# Nanobody variants against TsaE

The target is TsaE from Campylobacterota, a protein involved in making the tRNA modification threonylcarbamoyladenosine. The modelled site is a mostly helical surface that mixes acidic and hydrophobic side chains.

Target sequence: MEVVAPLVDVESVAKSVIASVRKSAGESAVILLYGELAAGKTTLVSKIVELLGGGVATSPTFSLQQCYGAKLFHYDFYRVDFEEILSLGLIDEFEKSGWHFVEWADKELKVLLLDAGFTLFELNIEASGTKERKYRLKAIDA

Starting nanobody (VHH, 114 residues): QVQLVETGGGLVQPGGSLRLSCTASGFTVGDYHMTWYRQAPGKQRELVAVISKRRGKTNYTDSVRGRFTISRDNTKNMVYLQMNSLKPEDTAVYYCNVLGGKSWGQGTQVTVSS

Every structure and every effect on binding here is a computational judgment, not a measurement. Numbering is sequential along each chain and follows no antibody scheme.

## 1. Ser52Gly and Leu99Glu

The starting binder, our first lead, has no reliable placement on TsaE, so its Ser52 (CDR2) and Leu99 (CDR3) have no assignable partners. With Ser52Gly and Leu99Glu applied, predicted binding is reduced. The variant's placement is also uncertain, leaving the loss unexplained.

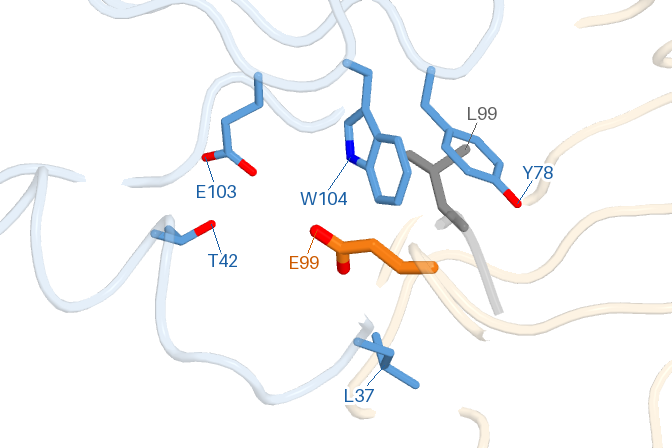
Leu99Glu, with the old binder laid onto the new pose: old side chain gray, new one orange, and target residues including Tyr78, Glu103 and Trp104 blue. The close-ups each come from a single predicted structure, whose polar contacts are dashed; the description keeps to bonds found in a majority of the models.

## 2. Ser52Thr and Asn59Trp

Binder Ser52 and Asn59, both in CDR2, have no established contacts. Given Ser52Thr and Asn59Trp, the variant is expected to surpass the starting design, and it becomes the current lead.

A defined pose emerges. Thr52 rests against target Phe82, Glu83 and Leu86 and hydrogen-bonds to Glu83, while Trp59 covers target Leu86 and Ile91. The added methyl group and indole ring plausibly bury hydrophobic surface, though neither replacement can be credited alone.

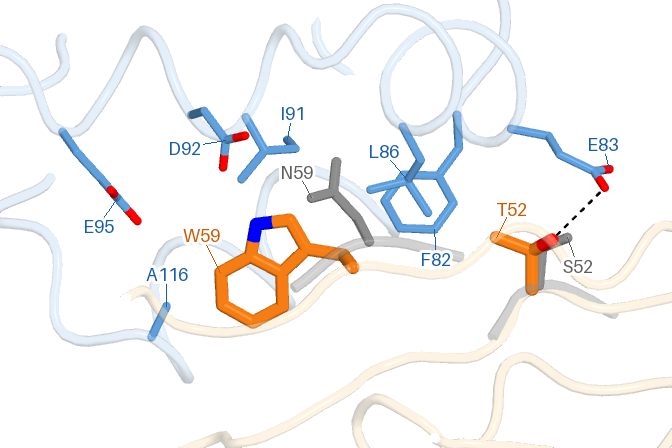
Ser52Thr and Asn59Trp with target Phe82, Glu83, Leu86 and Ile91.

## 3. His33Met and Thr52His

In CDR1, binder His33 contacts target Phe82 and hydrogen-bonds to Glu108; Thr52 meets target Phe82, Glu83 and Leu86. The His33Met and Thr52His variant, set against the current lead, is a weaker predicted binder. Its pose is uncertain. Methionine cannot reproduce the histidine's hydrogen bond, and a ring at position 52 may be too bulky.

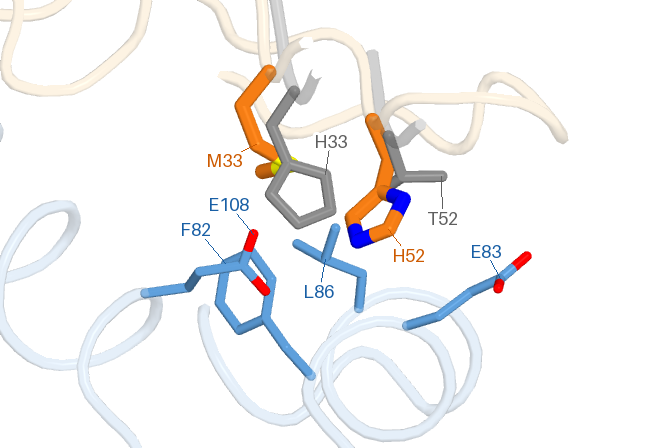
His33Met and Thr52His with target Phe82, Glu83, Leu86 and Glu108.

## 4. Leu99Gln and Gly100Asp

In CDR3, binder Leu99 lies against target Phe82, Val111 and Leu112, and Gly100 grazes Val111. The Leu99Gln and Gly100Asp variant is modelled to engage the target less strongly than the current lead does. No dependable pose remains, possibly because polar groups suit this hydrophobic patch poorly and aspartate adds charge near target acids.

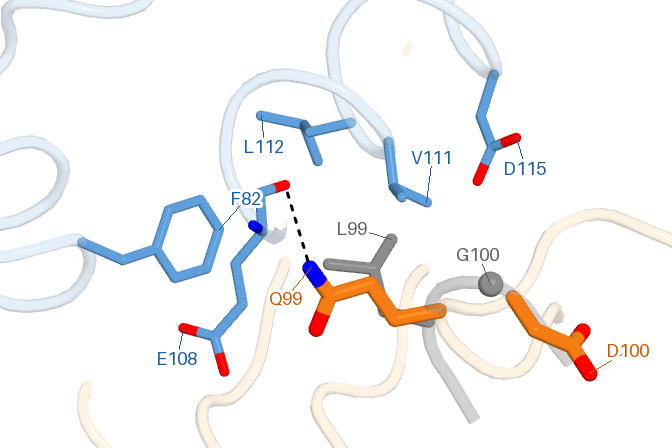
Leu99Gln and Gly100Asp with target Phe82, Glu108, Val111, Leu112 and Asp115.

## 5. Lys57Tyr and Gly101Asn

Binder Lys57 (CDR2) leans on target Ser87, while Gly101 (CDR3) has no consistent partner. With Lys57Tyr and Gly101Asn in place, the binder appears to roughly match the current lead in predicted binding, and the lead stays.

The pose changes: Tyr57 meets target Ile91, Glu95, Ala116 and Phe118, hydrogen-bonding to Glu95. These contacts belong to a different arrangement, so they do not simply add to the existing interface.

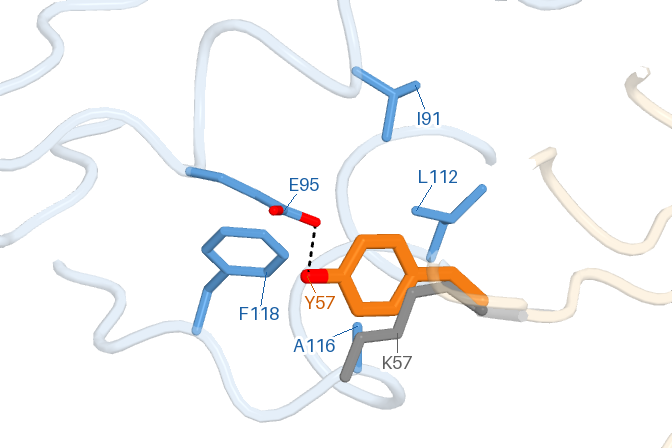
Lys57Tyr with target Ile91, Glu95, Ala116 and Phe118, the old binder laid onto the new pose.

## 6. Leu99Ile

Binder Leu99, which contacts target Phe82, Val111 and Leu112, is exchanged for its isomer. With Leu99Ile applied, computed binding is greatly reduced. The binder can no longer be placed reliably. Since size and hydrophobicity hardly change, shape is the likely cause: isoleucine branches closer to the backbone.

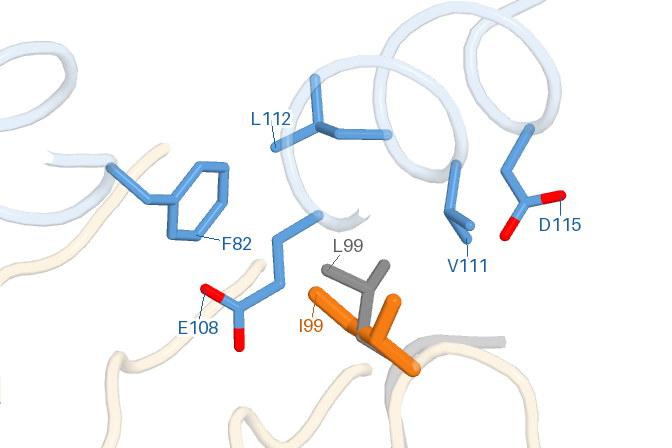
Leu99Ile laid onto the earlier design's pose, with target Phe82, Val111 and Leu112.

## 7. Leu99Trp and Gly100Tyr

Aromatic rings replace binder Leu99 and Gly100 at the patch around target Val111. Given Leu99Trp and Gly100Tyr, the variant is expected to fall far short of the current lead. It has no trustworthy pose, and the rings may be too large to let CDR3 settle against the helix.

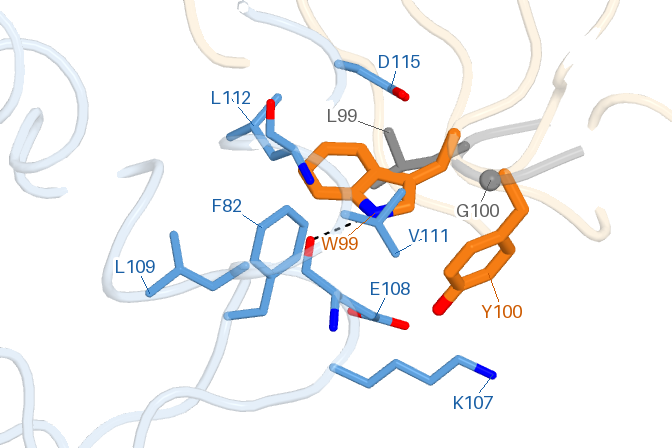
Leu99Trp and Gly100Tyr with target Phe82, Glu108, Val111 and Leu112.

## 8. Leu99Lys and Gly100Arg

The same binder pair, both touching target Val111, now takes positive charges. The Leu99Lys and Gly100Arg variant is predicted to be a much weaker binder than the current lead. Its placement is unresolved. Any attraction to nearby target acids apparently fails to make up for losing the leucine's fit or the glycine's compactness.

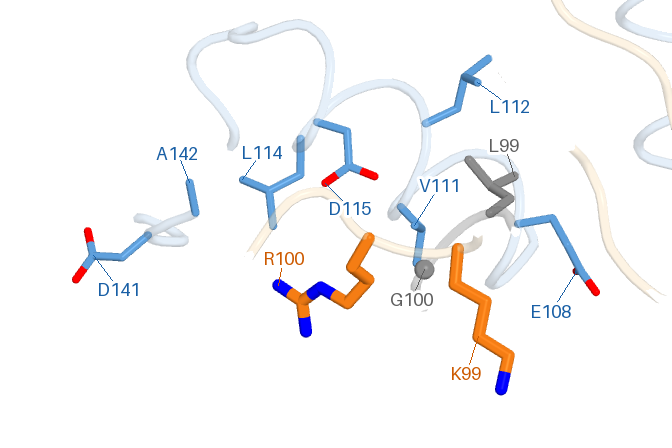
Leu99Lys and Gly100Arg with target Glu108, Val111, Leu112 and Asp115.

## 9. Leu99Ile and Gly100Val

Branched nonpolar residues replace binder Leu99, on the target's hydrophobic patch, and Gly100, at its edge. The Leu99Ile and Gly100Val variant is computed to engage TsaE less strongly than the current lead does. The drop is smaller than with Leu99Ile alone, but without a reliable pose, contacts cannot explain why.

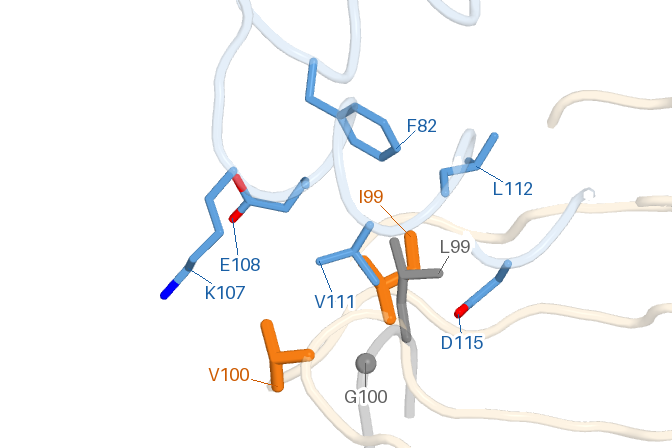
Leu99Ile and Gly100Val with target Phe82, Val111 and Leu112.

## 10. Val50Leu

Binder Val50 (CDR2) only brushes target Leu86 and Leu112. With Val50Leu in place, the binder is predicted to underperform the current lead.

Leu50 reaches target Phe82. The backbone of binder Gly100 gains a hydrogen bond to target Asp115, while that of binder Arg55 loses its bond to target Glu83. The longer side chain may nudge CDR2 out of position.

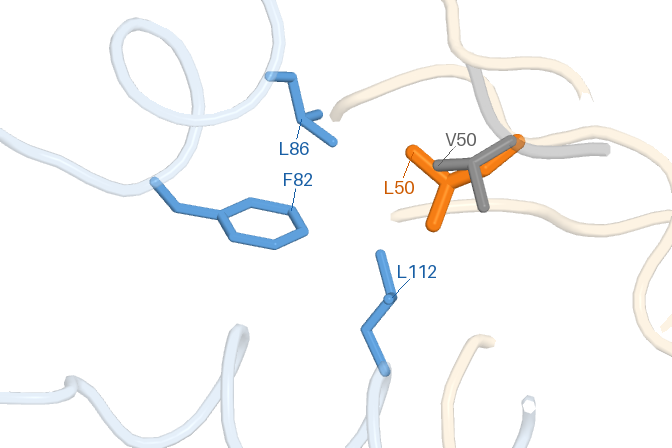
Val50Leu with target Phe82, Leu86 and Leu112.

## 11. Lys53Glu

Binder Lys53 (CDR2) makes glancing contact with target Glu83 and Glu108. With Lys53Glu applied, predicted binding is enhanced, and this variant becomes the current lead.

Glu53 has no steady partner, and the contact gains lie elsewhere. Binder Leu47 forms a backbone-to-backbone hydrogen bond with target Asp115, binder Trp59 reaches target Leu112, and binder Arg65 forms a salt bridge with target Glu95. Binder Thr52 leaves target Leu86. Simple charge matching would argue against this replacement, so a small reseating of the binder is a likelier explanation.

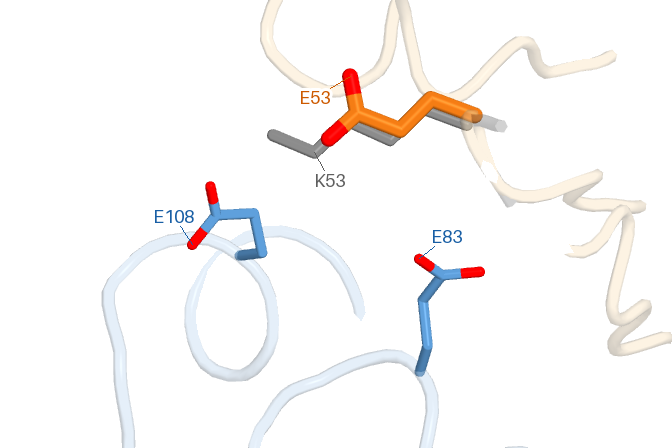
Lys53Glu with target Glu83 and Glu108.

## 12. Lys57Tyr and Trp59Asn

Binder Lys57 touches target Ser87, and Trp59 now spans target Leu86, Ile91, Leu112 and Ala116. Given Lys57Tyr and Trp59Asn, the variant is expected to fall well below the current lead, by a large margin. The pose becomes uncertain. Removing the indole plausibly costs hydrophobic packing, although this pair does not separate the two effects.

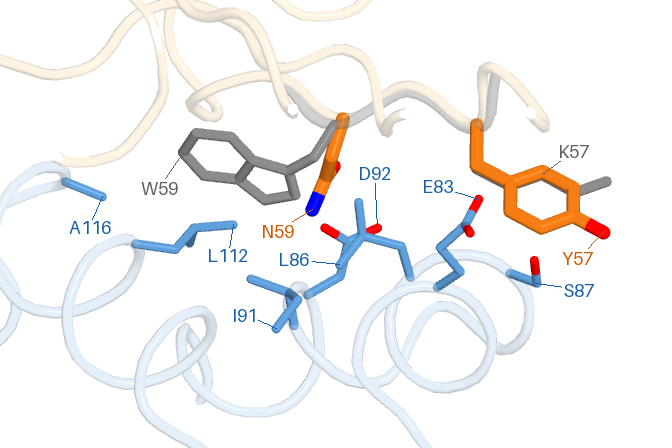
Lys57Tyr and Trp59Asn laid onto the earlier design's pose, with target Leu86, Ser87, Ile91 and Leu112.

## 13. Lys57Tyr

Only binder Lys57, beside target Ser87, changes here. The Lys57Tyr variant, set against the current lead, is a far weaker predicted binder.

As in variant 5, the pose shifts, and Tyr57 contacts target Ile91, Ala116 and Phe118 and hydrogen-bonds to Glu95. That arrangement may rival the earlier lead but not the improved one, though variant 5 also carries Gly101Asn. The loss in variant 12 therefore cannot be assigned to Trp59Asn alone.

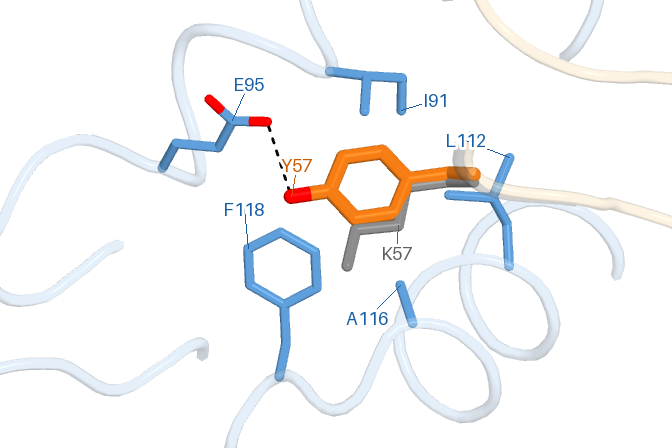
Lys57Tyr with target Ile91, Glu95, Ala116 and Phe118, the old binder superposed on the new pose.

## 14. Thr52Ile and Gly56Ser

Binder Thr52 contacts target Phe82 and hydrogen-bonds to Glu83, which binder Gly56 (CDR2) skims. The Thr52Ile and Gly56Ser variant is modelled to engage the target far less strongly than the current lead does.

Ile52 meets target Phe82, Glu83 and Leu86 but has no hydroxyl to offer, and Ser56 finds no lasting contact. Binder Arg55 loses its salt bridge to target Asp81 and its backbone bond to Glu83. Disruption of this polar network, by either replacement, probably outweighs the extra packing.

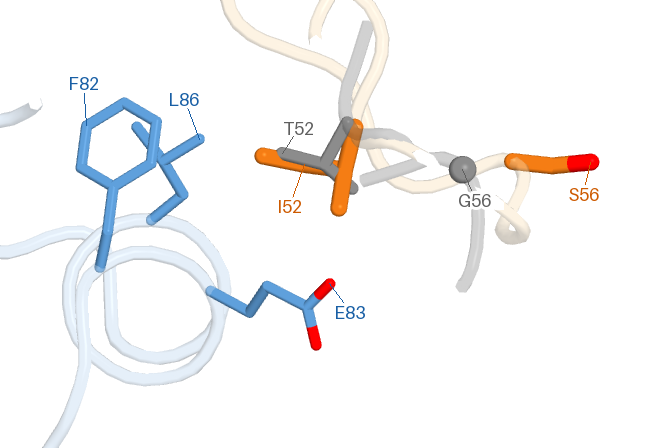
Thr52Ile and Gly56Ser with target Phe82, Glu83 and Leu86.

## 15. Arg55Ser and Gly56Leu

Binder Arg55 (CDR2) forms salt bridges with target Asp81 and Glu83 and a backbone hydrogen bond to Glu83, which Gly56 lightly touches. With Arg55Ser and Gly56Leu in place, the binder is predicted to about match the current lead, which is retained.

Ser55 bonds to Glu83 through both backbone and side chain, while Leu56 only grazes it. Binder His33 and the backbone of binder Arg54 also engage Glu83. These gains may offset the lost salt bridges.

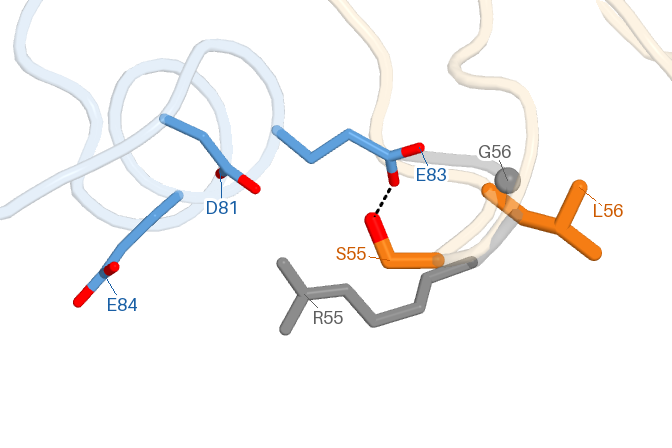
Arg55Ser and Gly56Leu with target Asp81, Glu83 and Glu84.

## 16. Arg54Tyr and Gly100Thr

Binder Arg54 (CDR2) has marginal contact with target Glu83, as Gly100 does with target Val111. With Arg54Tyr and Gly100Thr applied, computed binding is sharply reduced. No reliable pose is available to show why, and either loop could be disturbed.

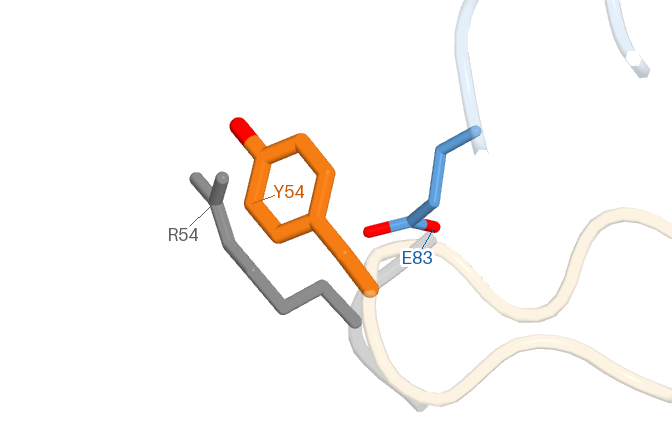
Arg54Tyr laid onto the earlier design's pose, with target Glu83.

## 17. Tyr32Asn and Arg54Lys

Binder Tyr32 (CDR1) has no regular target contact, and Arg54 just reaches target Glu83. Given Tyr32Asn and Arg54Lys, the variant is expected to surpass the current lead, and both replacements are carried forward.

Asn32 also lacks a steady partner, but the Lys54 backbone hydrogen-bonds to Glu83, and binder His33 now rests against that residue. The benefit seems indirect, perhaps through loop positioning, and could come from either change.

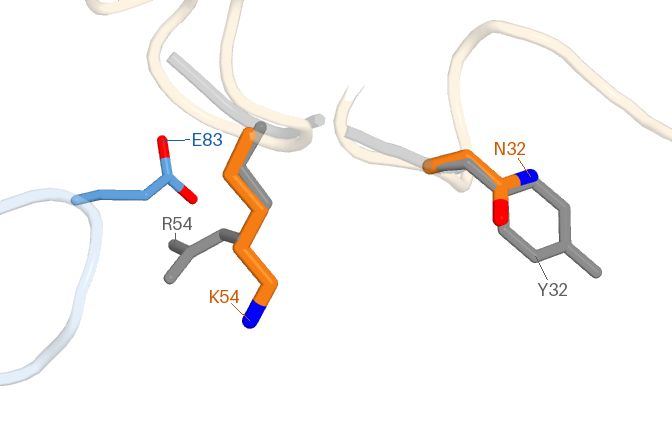
Tyr32Asn and Arg54Lys with target Glu83.

## 18. Lys57Asn and Lys102Thr

Binder Lys57 sits against target Ser87, while Lys102 (CDR3) has no stable partner. The Lys57Asn and Lys102Thr variant is a stronger predicted binder than the current lead and takes its place.

Asn57 keeps the Ser87 contact and adds a hydrogen bond to the backbone of target Glu83, a distance its short amide probably suits. Thr102 makes no steady contact, although an indirect contribution remains possible.

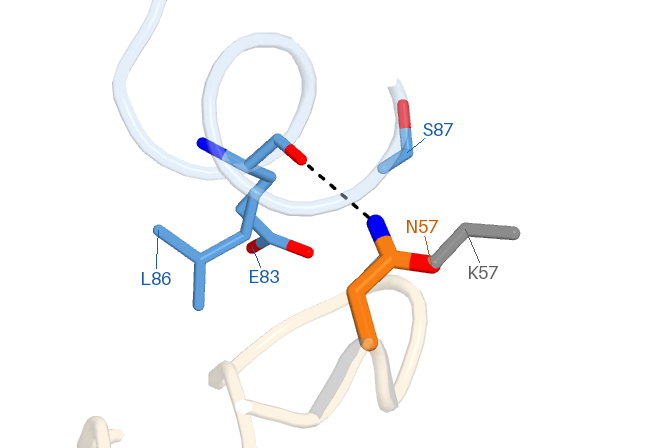
Lys57Asn with target Glu83, Leu86 and Ser87.

## The resulting design

Variant 18 is the best overall, carrying Tyr32Asn, Ser52Thr, Lys53Glu, Arg54Lys, Lys57Asn, Asn59Trp and Lys102Thr. Its predicted binding is far better than the starting design's, and its interface is modelled with confidence.

Final sequence: QVQLVETGGGLVQPGGSLRLSCTASGFTVGDNHMTWYRQAPGKQRELVAVITEKRGNTWYTDSVRGRFTISRDNTKNMVYLQMNSLKPEDTAVYYCNVLGGTSWGQGTQVTVSS

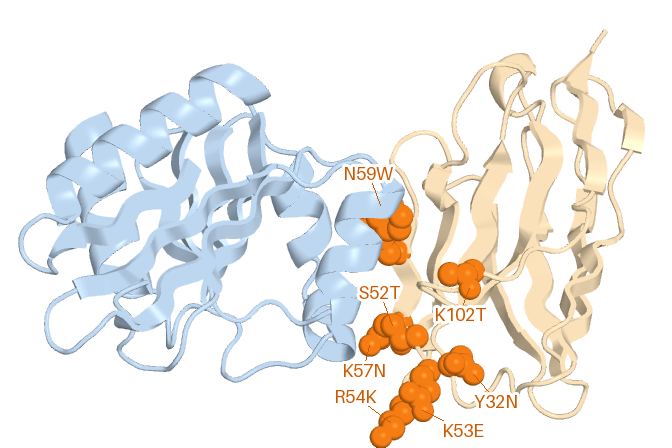
The whole final complex, with the target pale blue, the binder pale orange and side chains that differ from the start as orange spheres.

## What this target wants from a binder

The predictions favor a CDR2 that surrounds target Glu83 with hydrogen bonds: a small hydroxyl side chain at binder position 52, the backbones of 54 and 55, and a short amide at 57. Binder Arg55 adds salt bridges to target Asp81 and Glu83, though serine paired with Leu56 does about as well.

For the hydrophobic surface, they favor a large aromatic at binder position 59, over target Leu86, Ile91, Leu112 and Ala116, and leucine at 99, against target Phe82, Glu108 and Val111. Binder His33 adds packing on target Phe82 and Glu83. The unvaried framework also takes part, with Tyr37 and Leu47 bonding to target Asp115 and Arg65 pairing with target Asp92 and Glu95.

The predictions disfavor replacing binder Leu99, even with isoleucine, as well as leucine at 50 and the pose-shifting tyrosine at 57. Every variant that replaces Gly100 loses ground, though none changes it alone. Positive charge is no general answer to this acidic site: Lys53Glu improves predicted binding even though Glu53 ends up near target Glu83. Side-chain shape and well-placed hydrogen bonds appear to matter more than net charge.